# Designing a minibinder for an ASCH domain-containing protein

Target, an ASCH domain-containing protein: MKNLQLAVKSEYFDAIKSGEKTEEYRLVNDYWWERLVGRDFDRLIITKGYPKRDDESRRIECKYRGYEIKEITHPHFGSEPVEVFSIKVEL

Starting minibinder: QLESDLEYFLRKAQKKERRGARLSRRYFRRFQILLERAAEKVEGNPRKYRAIREMLDELERRFPGGRPSASYMVREVREVLRILRQ

This is the structural model for those sequences.
């Protein structure tokens, strides 16, 4: 069993848990290219920050459903379009 | 998932081809990684594995500077998709 673990900010964790947020972005860079492309994961684990392993309240598990590569413009990344992995986080 | 990544790569190469532009060294390096992962995925099928390994070897020989033409890359991406879909 192979797991992909993503740490997110508290507000994003809550939005994922509620179903309001169904995508999580990561920049397309060398680190994430190596970690995601052509890799098979069984489960996706979302954490609120970096909790201890046994803290179930800050941890969500769901089926890993892959990603889509797309361009976005977002104030967080500046004014130019950037490529992102849009990781599906549907529970 | 590899197929959707390759479809994205195909679209980027086709845009460059229509504009008469070349693809970046980054695109080329990332395509090589995609091929390595495709080889891993099909390593249980000797014919597919060999076909992808030969593509990797040819890319390294043909483009030591890592700047292939857009037309060449369109053909390469299509060939990988064909192999994976067999």
């Amino acid at each position: 069993m192979k797991n992909l673990q993503l740490a997110v900010k508290s507000e994003y964790f809550d939005a994922i848990k509620s179903g309001e947020k169904t995508e999580e972005y990561r920049l397309v860079n060398d680190y994430w290219w190596e970690r995601l492309v052509g890799r098979d994961f069984d489960r996706l684990i979302i954490t609120k920050g970096y909790p201890k392993r046994d803290d179930e309240s800050r941890r969500i598990e769901c089926k890993y459903r892959g990603y889509e590569i797309k361009e976005i413009t977002h104030p967080h990344f500046g004014s130019e379009p950037v490529e992102v992995f849009s990781i599906k986080v549907e529970l | 998932q590899l197929e959707s990544d390759l479809e994205y790569f195909l679209r980027k190469a086709q845009k460059k081809e229509r504009r008469g532009a070349r693809l970046s060294r980054r695109y080329f390096r990332r395509f090589q990684i995609l091929l390595e992962r495709a080889a891993e995925k099909v390593e249980g099928n000797p014919r597919k594995y060999r076909a992808i390994r030969e593509m990797l070897d040819e890319l390294e020989r043909r483009f030591p500077g890592g700047r292939p033409s857009a037309s060449y890359m369109v053909r390469e991406v299509r060939e990988v998709l064909r192999i994976l879909r067999q």

Every structure and binding outcome here is computed by a model that predicts structures and assesses their interfaces; none is measured.

## Binder position 30

What does R30G, in the binder's second helix, do to the starting design, our initial reference?

Prediction: The variant ranks worse. In the reference, Arg30 forms salt bridges with the target's Asp30 and Glu83, packs against its Trp33, and makes a backbone hydrogen bond to that tryptophan. Glycine has no side chain for salt bridges or packing and tends to loosen helices, either of which may explain why this variant cannot be placed reliably.

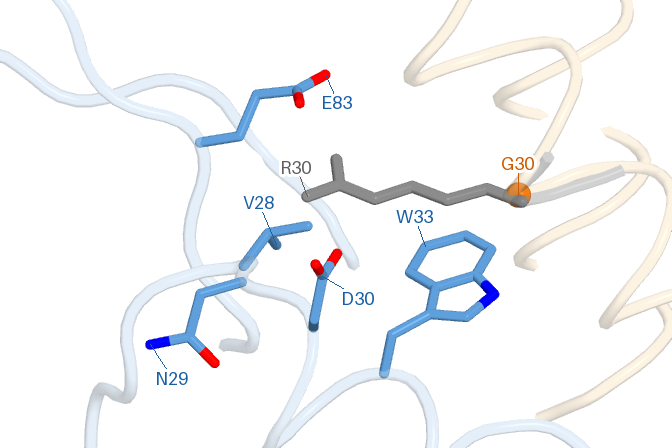
R30G overlaid on the reference pose near target Asp30, Trp33 and Glu83, with the old side chain gray, the new one orange and target residues blue. Each close-up shows one of several predicted models, with close polar atoms joined by dashes; the text follows the consensus of the predictions, so the two can differ.

What if the same position takes valine, R30V?

Prediction: A far weaker binder is expected, again with an uncertain pose. Valine is short, uncharged and branched close to the backbone, so it probably replaces neither arginine's reach nor its polar contacts.

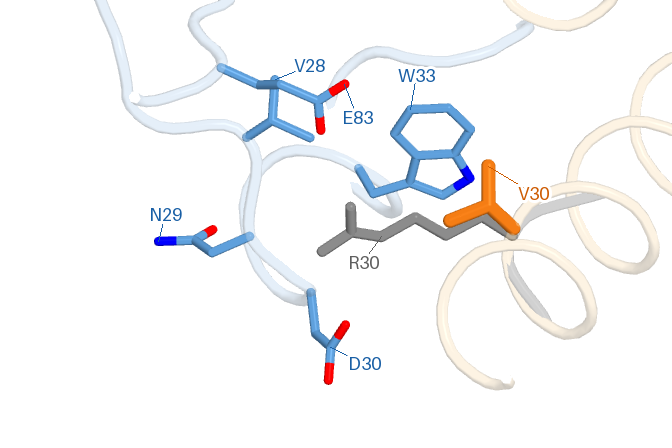
R30V overlaid on the reference pose near target Asp30, Trp33 and Glu83.

## The binder's N-terminal end

How does the first helix respond to D5L?

Prediction: Binding is greatly reduced, and no dependable pose emerges. The binder's Asp5 rests against the target's Tyr67 and hydrogen-bonds to it. Leucine's larger, nonpolar side chain cannot make that bond, which suggests that greasy contact alone is inadequate here.

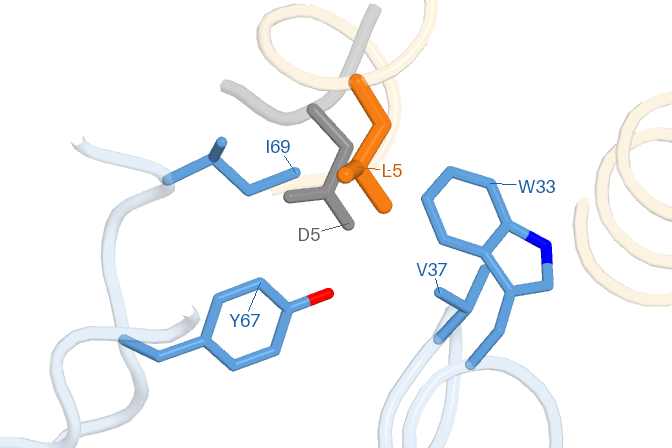
D5L beside target Trp33, Val37, Tyr67 and Ile69.

One turn along the helix, what comes of Y8K?

Prediction: This variant ranks worse. The binder's Tyr8 lies against the target's Ile69 and Glu83 and hydrogen-bonds to the glutamate, whereas lysine keeps only the Ile69 contact. Binder Lys12 also loses its salt bridge to Glu83, and binder Leu2 leaves target Gly38. A ring seems to suit this site better than a flexible cation, despite the nearby acid.

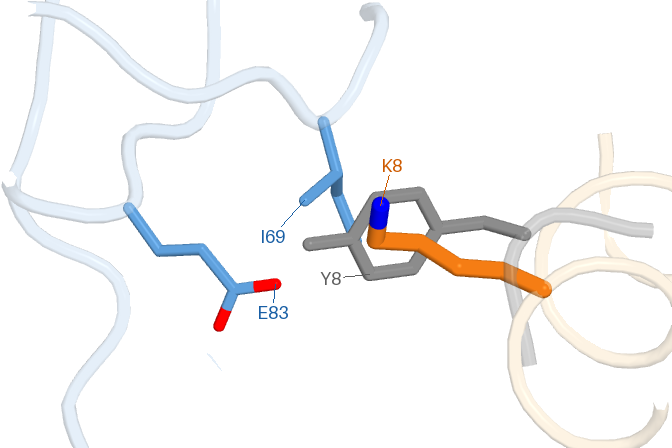
Y8K beside target Ile69 and Glu83.

And Q1M, at the tip of the chain?

Prediction: Binding is improved, and this variant becomes the reference. The binder's Gln1 touches the target's Tyr67 and hydrogen-bonds to its backbone. Methionine gives up that bond but lies across both Gly66 and Tyr67. The broader nonpolar contact plausibly outweighs a hydrogen bond at a chain end, where water competes readily.

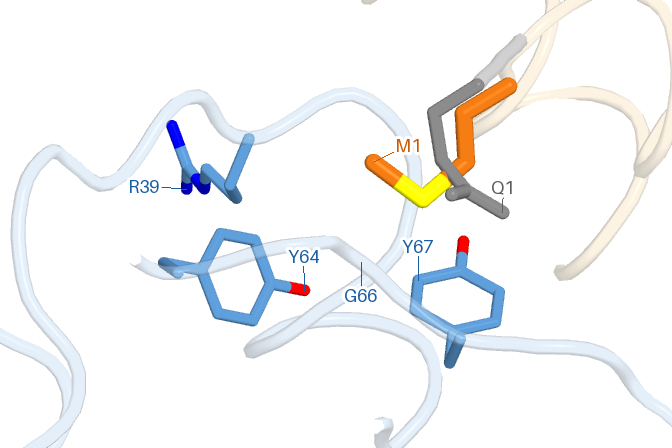
Q1M near target Arg39, Tyr64, Gly66 and Tyr67.

## The faces of the two helices

What happens when M1V, K12Y, R26S and R30N are made together?

Prediction: The combination ranks far worse, and its pose is unresolved. Valine shortens the binder's Met1, while tyrosine removes the charge that pairs Lys12 with the target's Glu83. Serine and asparagine replace two arginines that meet the target's Asp30, Arg26 by packing and Arg30 by a salt bridge. The loss cannot be assigned to any one change.

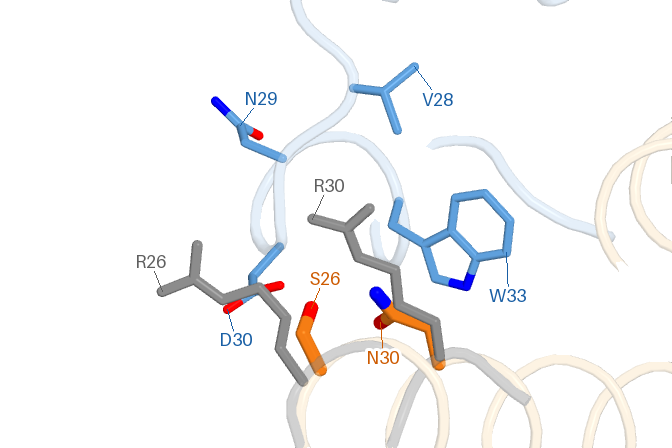
R30N and R26S overlaid on the reference pose near target Val28, Asn29, Asp30 and Trp33.

How does an aromatic ring fare at position 30, with R30F?

Prediction: A weaker binder is expected. Phenylalanine keeps arginine's packing on the target's Asn29 and Trp33, along with the backbone hydrogen bond, and also reaches Val28. Elsewhere, binder Lys12 gains a salt bridge to target Glu71, and binder Arg37 packs against target Val37. These additions apparently fail to compensate for the lost polar link to the target's Asp30.

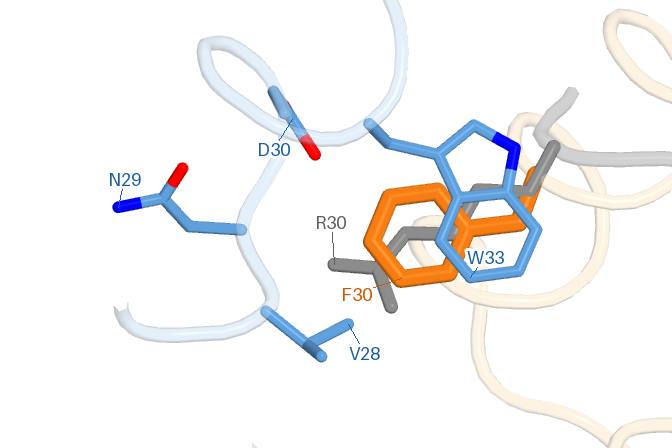
R30F beside target Val28, Asn29, Asp30 and Trp33.

What about a ring in the first helix, D5Y?

Prediction: Binding is sharply reduced, with no trustworthy pose. In the reference, the binder's Asp5 fits against the target's Val37 and Tyr67 and hydrogen-bonds to the latter. Tyrosine can form hydrogen bonds too, but its hydroxyl sits beyond a bulky ring, probably too far out to serve.

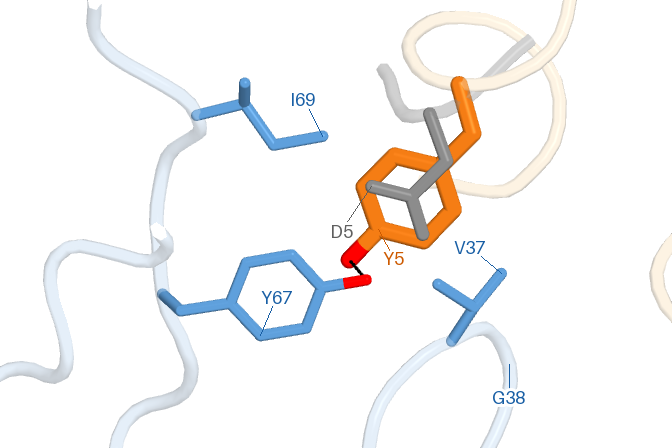
D5Y near target Val37, Gly38, Tyr67 and Ile69.

What is the effect of L34V in the second helix?

Prediction: It ranks worse. The binder's Leu34 spans the target's Trp33 and Val37, but valine touches only Trp33. Both side chains are hydrophobic, so leucine's extra length is the likely advantage, perhaps with its greater liking for helices.

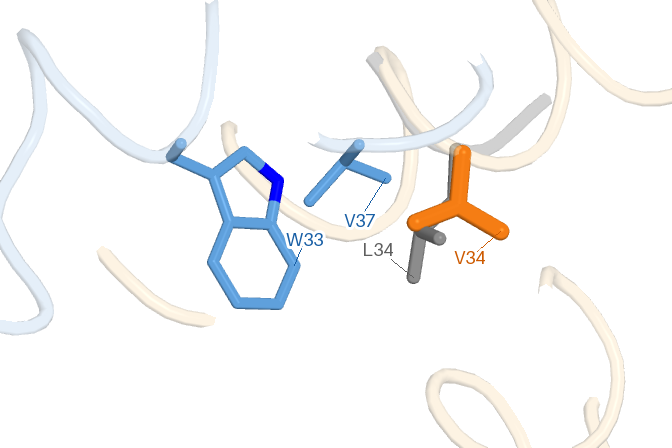
L34V beside target Trp33 and Val37.

Where do D5W, Y8R, R26Y and I33H lead as a set?

Prediction: The variant is expected to be much weaker, and its placement is unreliable. Large rings replace the binder's small Asp5 and its Arg26, which borders target Asp30. More polar residues replace binder Tyr8 and Ile33, both of which pack on the target's Trp33 in the reference. Crowding and poorer nonpolar packing are both plausible, but their effects cannot be separated.

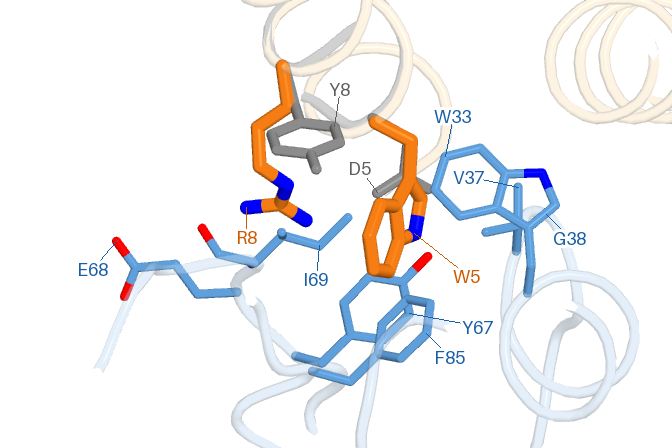
D5W and Y8R overlaid on the reference pose near target Trp33, Val37, Tyr67 and Ile69.

How does R37K, an exchange of one positive residue for another, compare?

Prediction: Binding is reduced. The binder's Arg37 hydrogen-bonds to the backbone of the target's Glu34 and Val37 and packs on Gly38 and Arg39. Lysine loses those bonds and the Arg39 packing, yet remains near that residue's positive charge. Although binder Lys12 gains packing on target Glu83, the result suggests that arginine's branched set of hydrogen-bond donors matters beyond its charge.

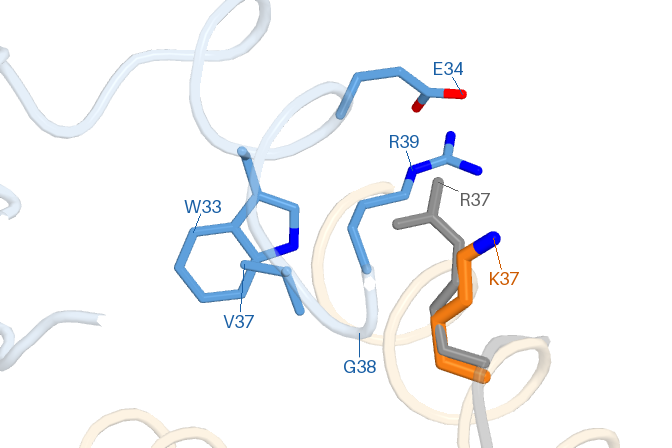
R37K beside target Glu34, Val37, Gly38 and Arg39.

What does phenylalanine do at position 5, in D5F?

Prediction: This variant ranks far worse and has no well-defined pose. It adds bulk while removing the side-chain hydrogen bond to the target's Tyr67. Taken with leucine and tyrosine, it points to a site with little room for large residues.

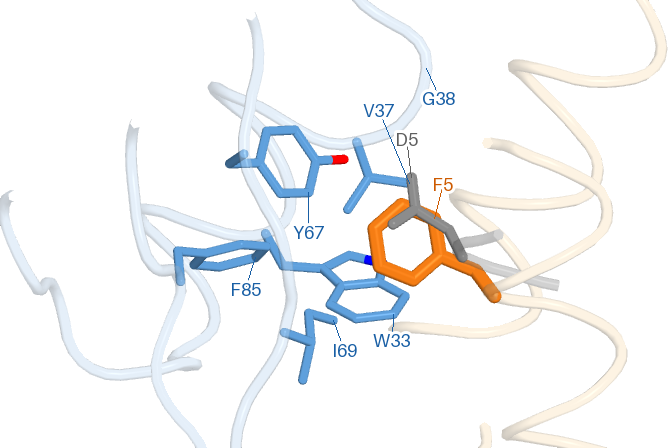
D5F near target Trp33, Val37, Tyr67 and Ile69.

## Around the target's Asp30 and Val37

What follows from tryptophan at position 30, R30W?

Prediction: Binding is greatly improved, making this the new reference. Tryptophan covers the target's Val28, Asn29, Asp30 and Trp33, keeps the backbone hydrogen bond to Trp33, and trades arginine's salt bridge for a hydrogen bond to Asp30. Arginine offers a polar partner and phenylalanine a broad surface; the indole ring, with its NH group, probably succeeds by offering both.

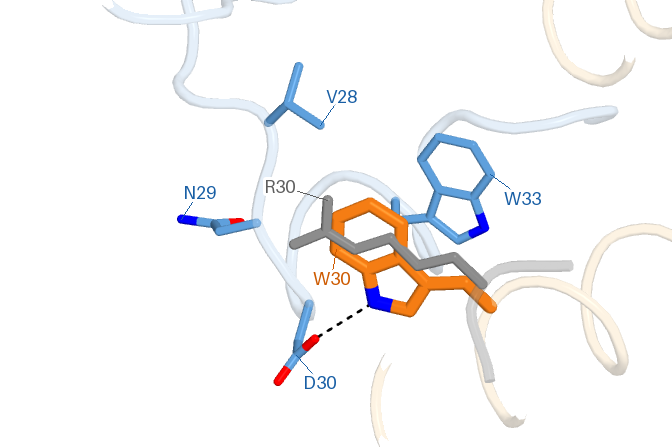
R30W beside target Val28, Asn29, Asp30 and Trp33.

How does D5T compare with this reference?

Prediction: Binding is essentially unchanged, so the change is not kept here. Threonine preserves the hydrogen bond to the target's Tyr67 and packs on Trp33 and Val37, where aspartate packs on Val37 and Tyr67. Binder Phe9 also comes against target Trp33. A small hydrogen-bonding side chain seems sufficient, with or without a charge.

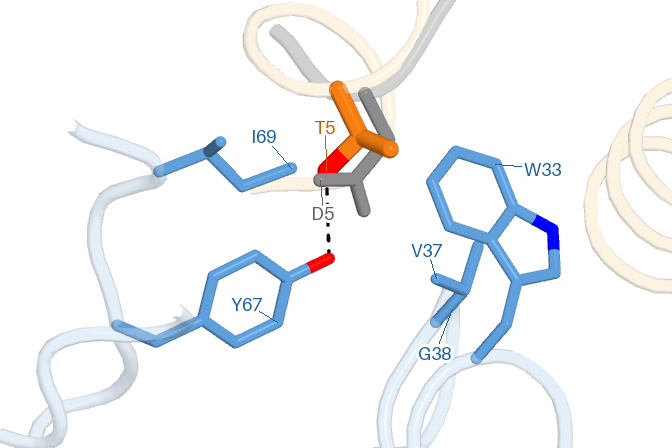
D5T beside target Trp33, Val37 and Tyr67.

What does reversing a charge in the second helix, R26E, bring?

Prediction: A much weaker binder is expected. In this reference, the binder's Arg26 both packs against the target's Asp30 and forms a salt bridge with it. Glutamate instead puts one negative charge beside another, probably turning attraction into repulsion.

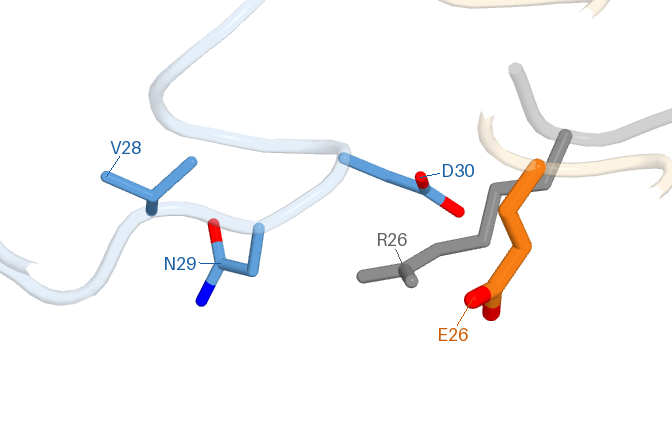
R26E near target Val28, Asn29 and Asp30.

And a different nitrogen-bearing ring, W30H?

Prediction: It ranks far worse. Histidine retains both hydrogen bonds and the contact with the target's Trp33, but no longer packs on Val28, Asn29 or Asp30. Binder Tyr8 also loses contact with target Trp33, and binder Ile33 with target Glu34. As a counterpart to phenylalanine, this suggests that hydrogen bonding needs broad packing alongside it.

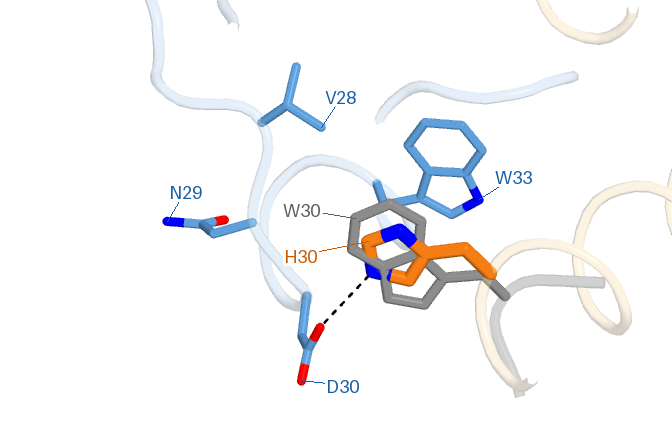
W30H beside target Val28, Asn29, Asp30 and Trp33.

What happens with L2A, at the start of the first helix?

Prediction: Binding is strongly reduced, and the pose becomes uncertain. The binder's Leu2 only grazes the target's Gly38, so its contacts do not explain so large an effect. It might help hold the binder's own helices together, but that is conjecture.

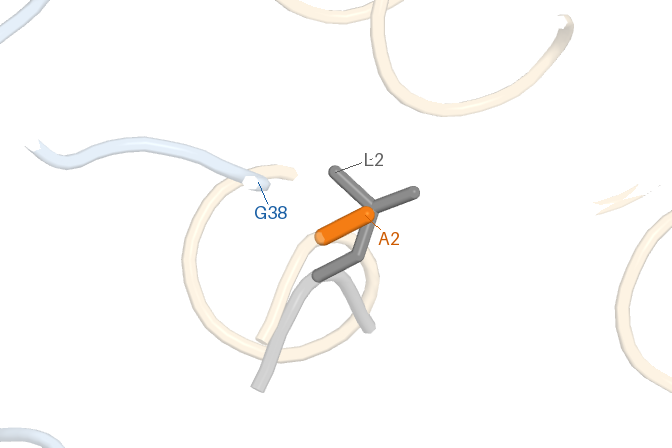
L2A overlaid on the reference pose near target Gly38.

## Across the binding face

What do D5T, Y8W, K16L and L23G do in combination?

Prediction: A stronger binder is expected, and all four changes enter the reference. Thr5 makes the same contacts as when introduced alone. Trp8, like the tyrosine it replaces, packs on the target's Val28, Trp33, Ile69 and Glu83 and hydrogen-bonds to Glu83. Binder positions 16, in the first helix, and 23, in a loop, have no lasting target contact before or after.

Binder Phe9 gains packing on target Trp33, while binder Arg26 loses packing on target Asp30 but keeps its salt bridge. The larger ring at position 8 may fill its site better, but only D5T is tested separately, with little effect, so the source of the gain remains open.

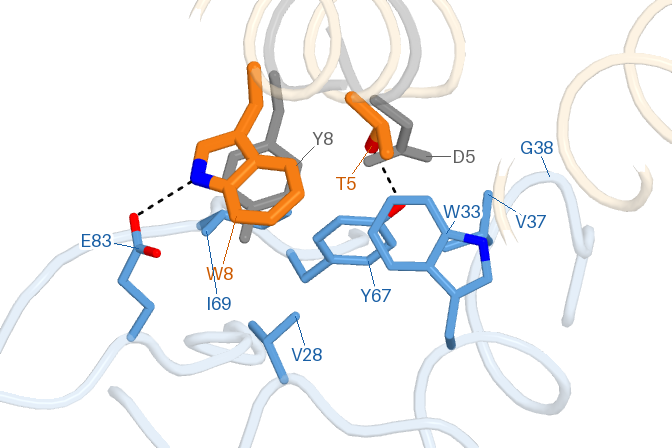
Y8W and D5T near target Val28, Trp33, Val37, Tyr67, Ile69 and Glu83.

How does the set L2E, R26Q, W30V and R37Y fare?

Prediction: It ranks far worse, with no credible pose. Glutamate puts a charge in place of binder Leu2, which brushes the target's Val37 and Gly38. Glutamine cannot keep Arg26's salt bridge to target Asp30, valine lacks Trp30's broad ring, and tyrosine is unlikely to reproduce Arg37's bonds to the target backbone. Any of these could contribute.

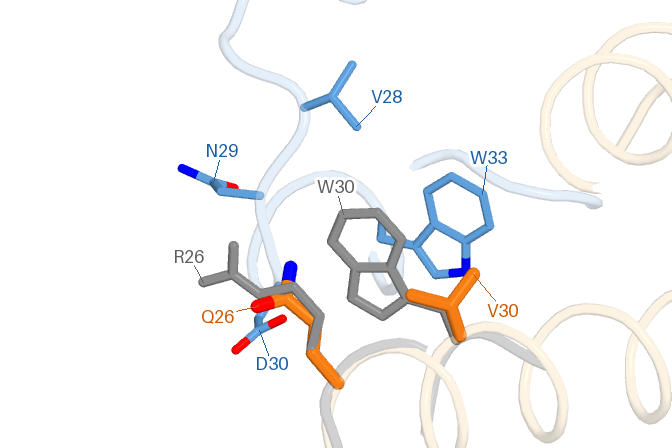
W30V and R26Q overlaid on the reference pose near target Val28, Asn29, Asp30 and Trp33.

## What this target asks of a binder

The best design carries Q1M, D5T, Y8W, K16L, L23G and R30W. It ranks far better than the start and has a confidently predicted interface.

Its sequence: MLESTLEWFLRKAQKLERRGARGSRRYFRWFQILLERAAEKVEGNPRKYRAIREMLDELERRFPGGRPSASYMVREVREVLRILRQ

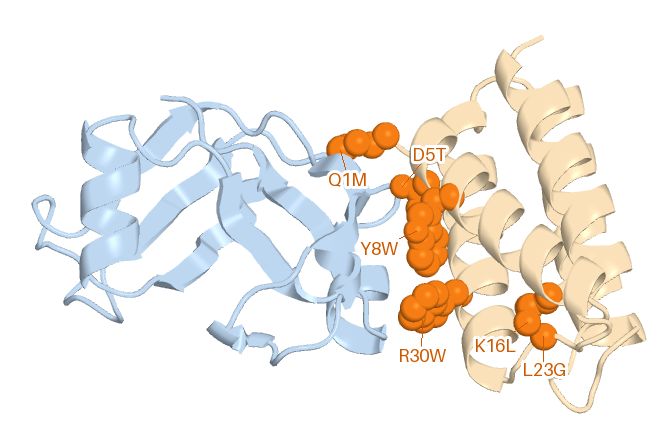
The final complex, with the target pale blue, the binder pale orange and side chains that differ from the start as orange spheres.

The predictions favor surrounding the target's Trp33 with nonpolar surface from both binder helices, supplied by Thr5, Trp8, Phe9, Trp30, Ile33 and Leu34. Binder position 30 does best with tryptophan, which combines wide packing with a hydrogen bond to the target's Asp30. Position 8 suits an aromatic residue that can hydrogen-bond to the target's Glu83, position 5 a small residue that bonds to its Tyr67, and position 34 a hydrophobic chain long enough to reach its Val37.

Around this center, the favored binder residues are methionine at position 1, against target Gly66 and Tyr67, arginine at 26, opposite target Asp30, and arginine at 37, bonded to the target's backbone. Binder Lys12 pairs with target Glu83, though it is never changed alone.

The predictions argue against bulk at binder position 5, lysine at 8 or 37, negative charge at 26, and anything at 30 that lacks either breadth or a hydrogen-bond donor. They also favor leaving Leu34 and Leu2 at full length, even though Leu2 hardly meets the target.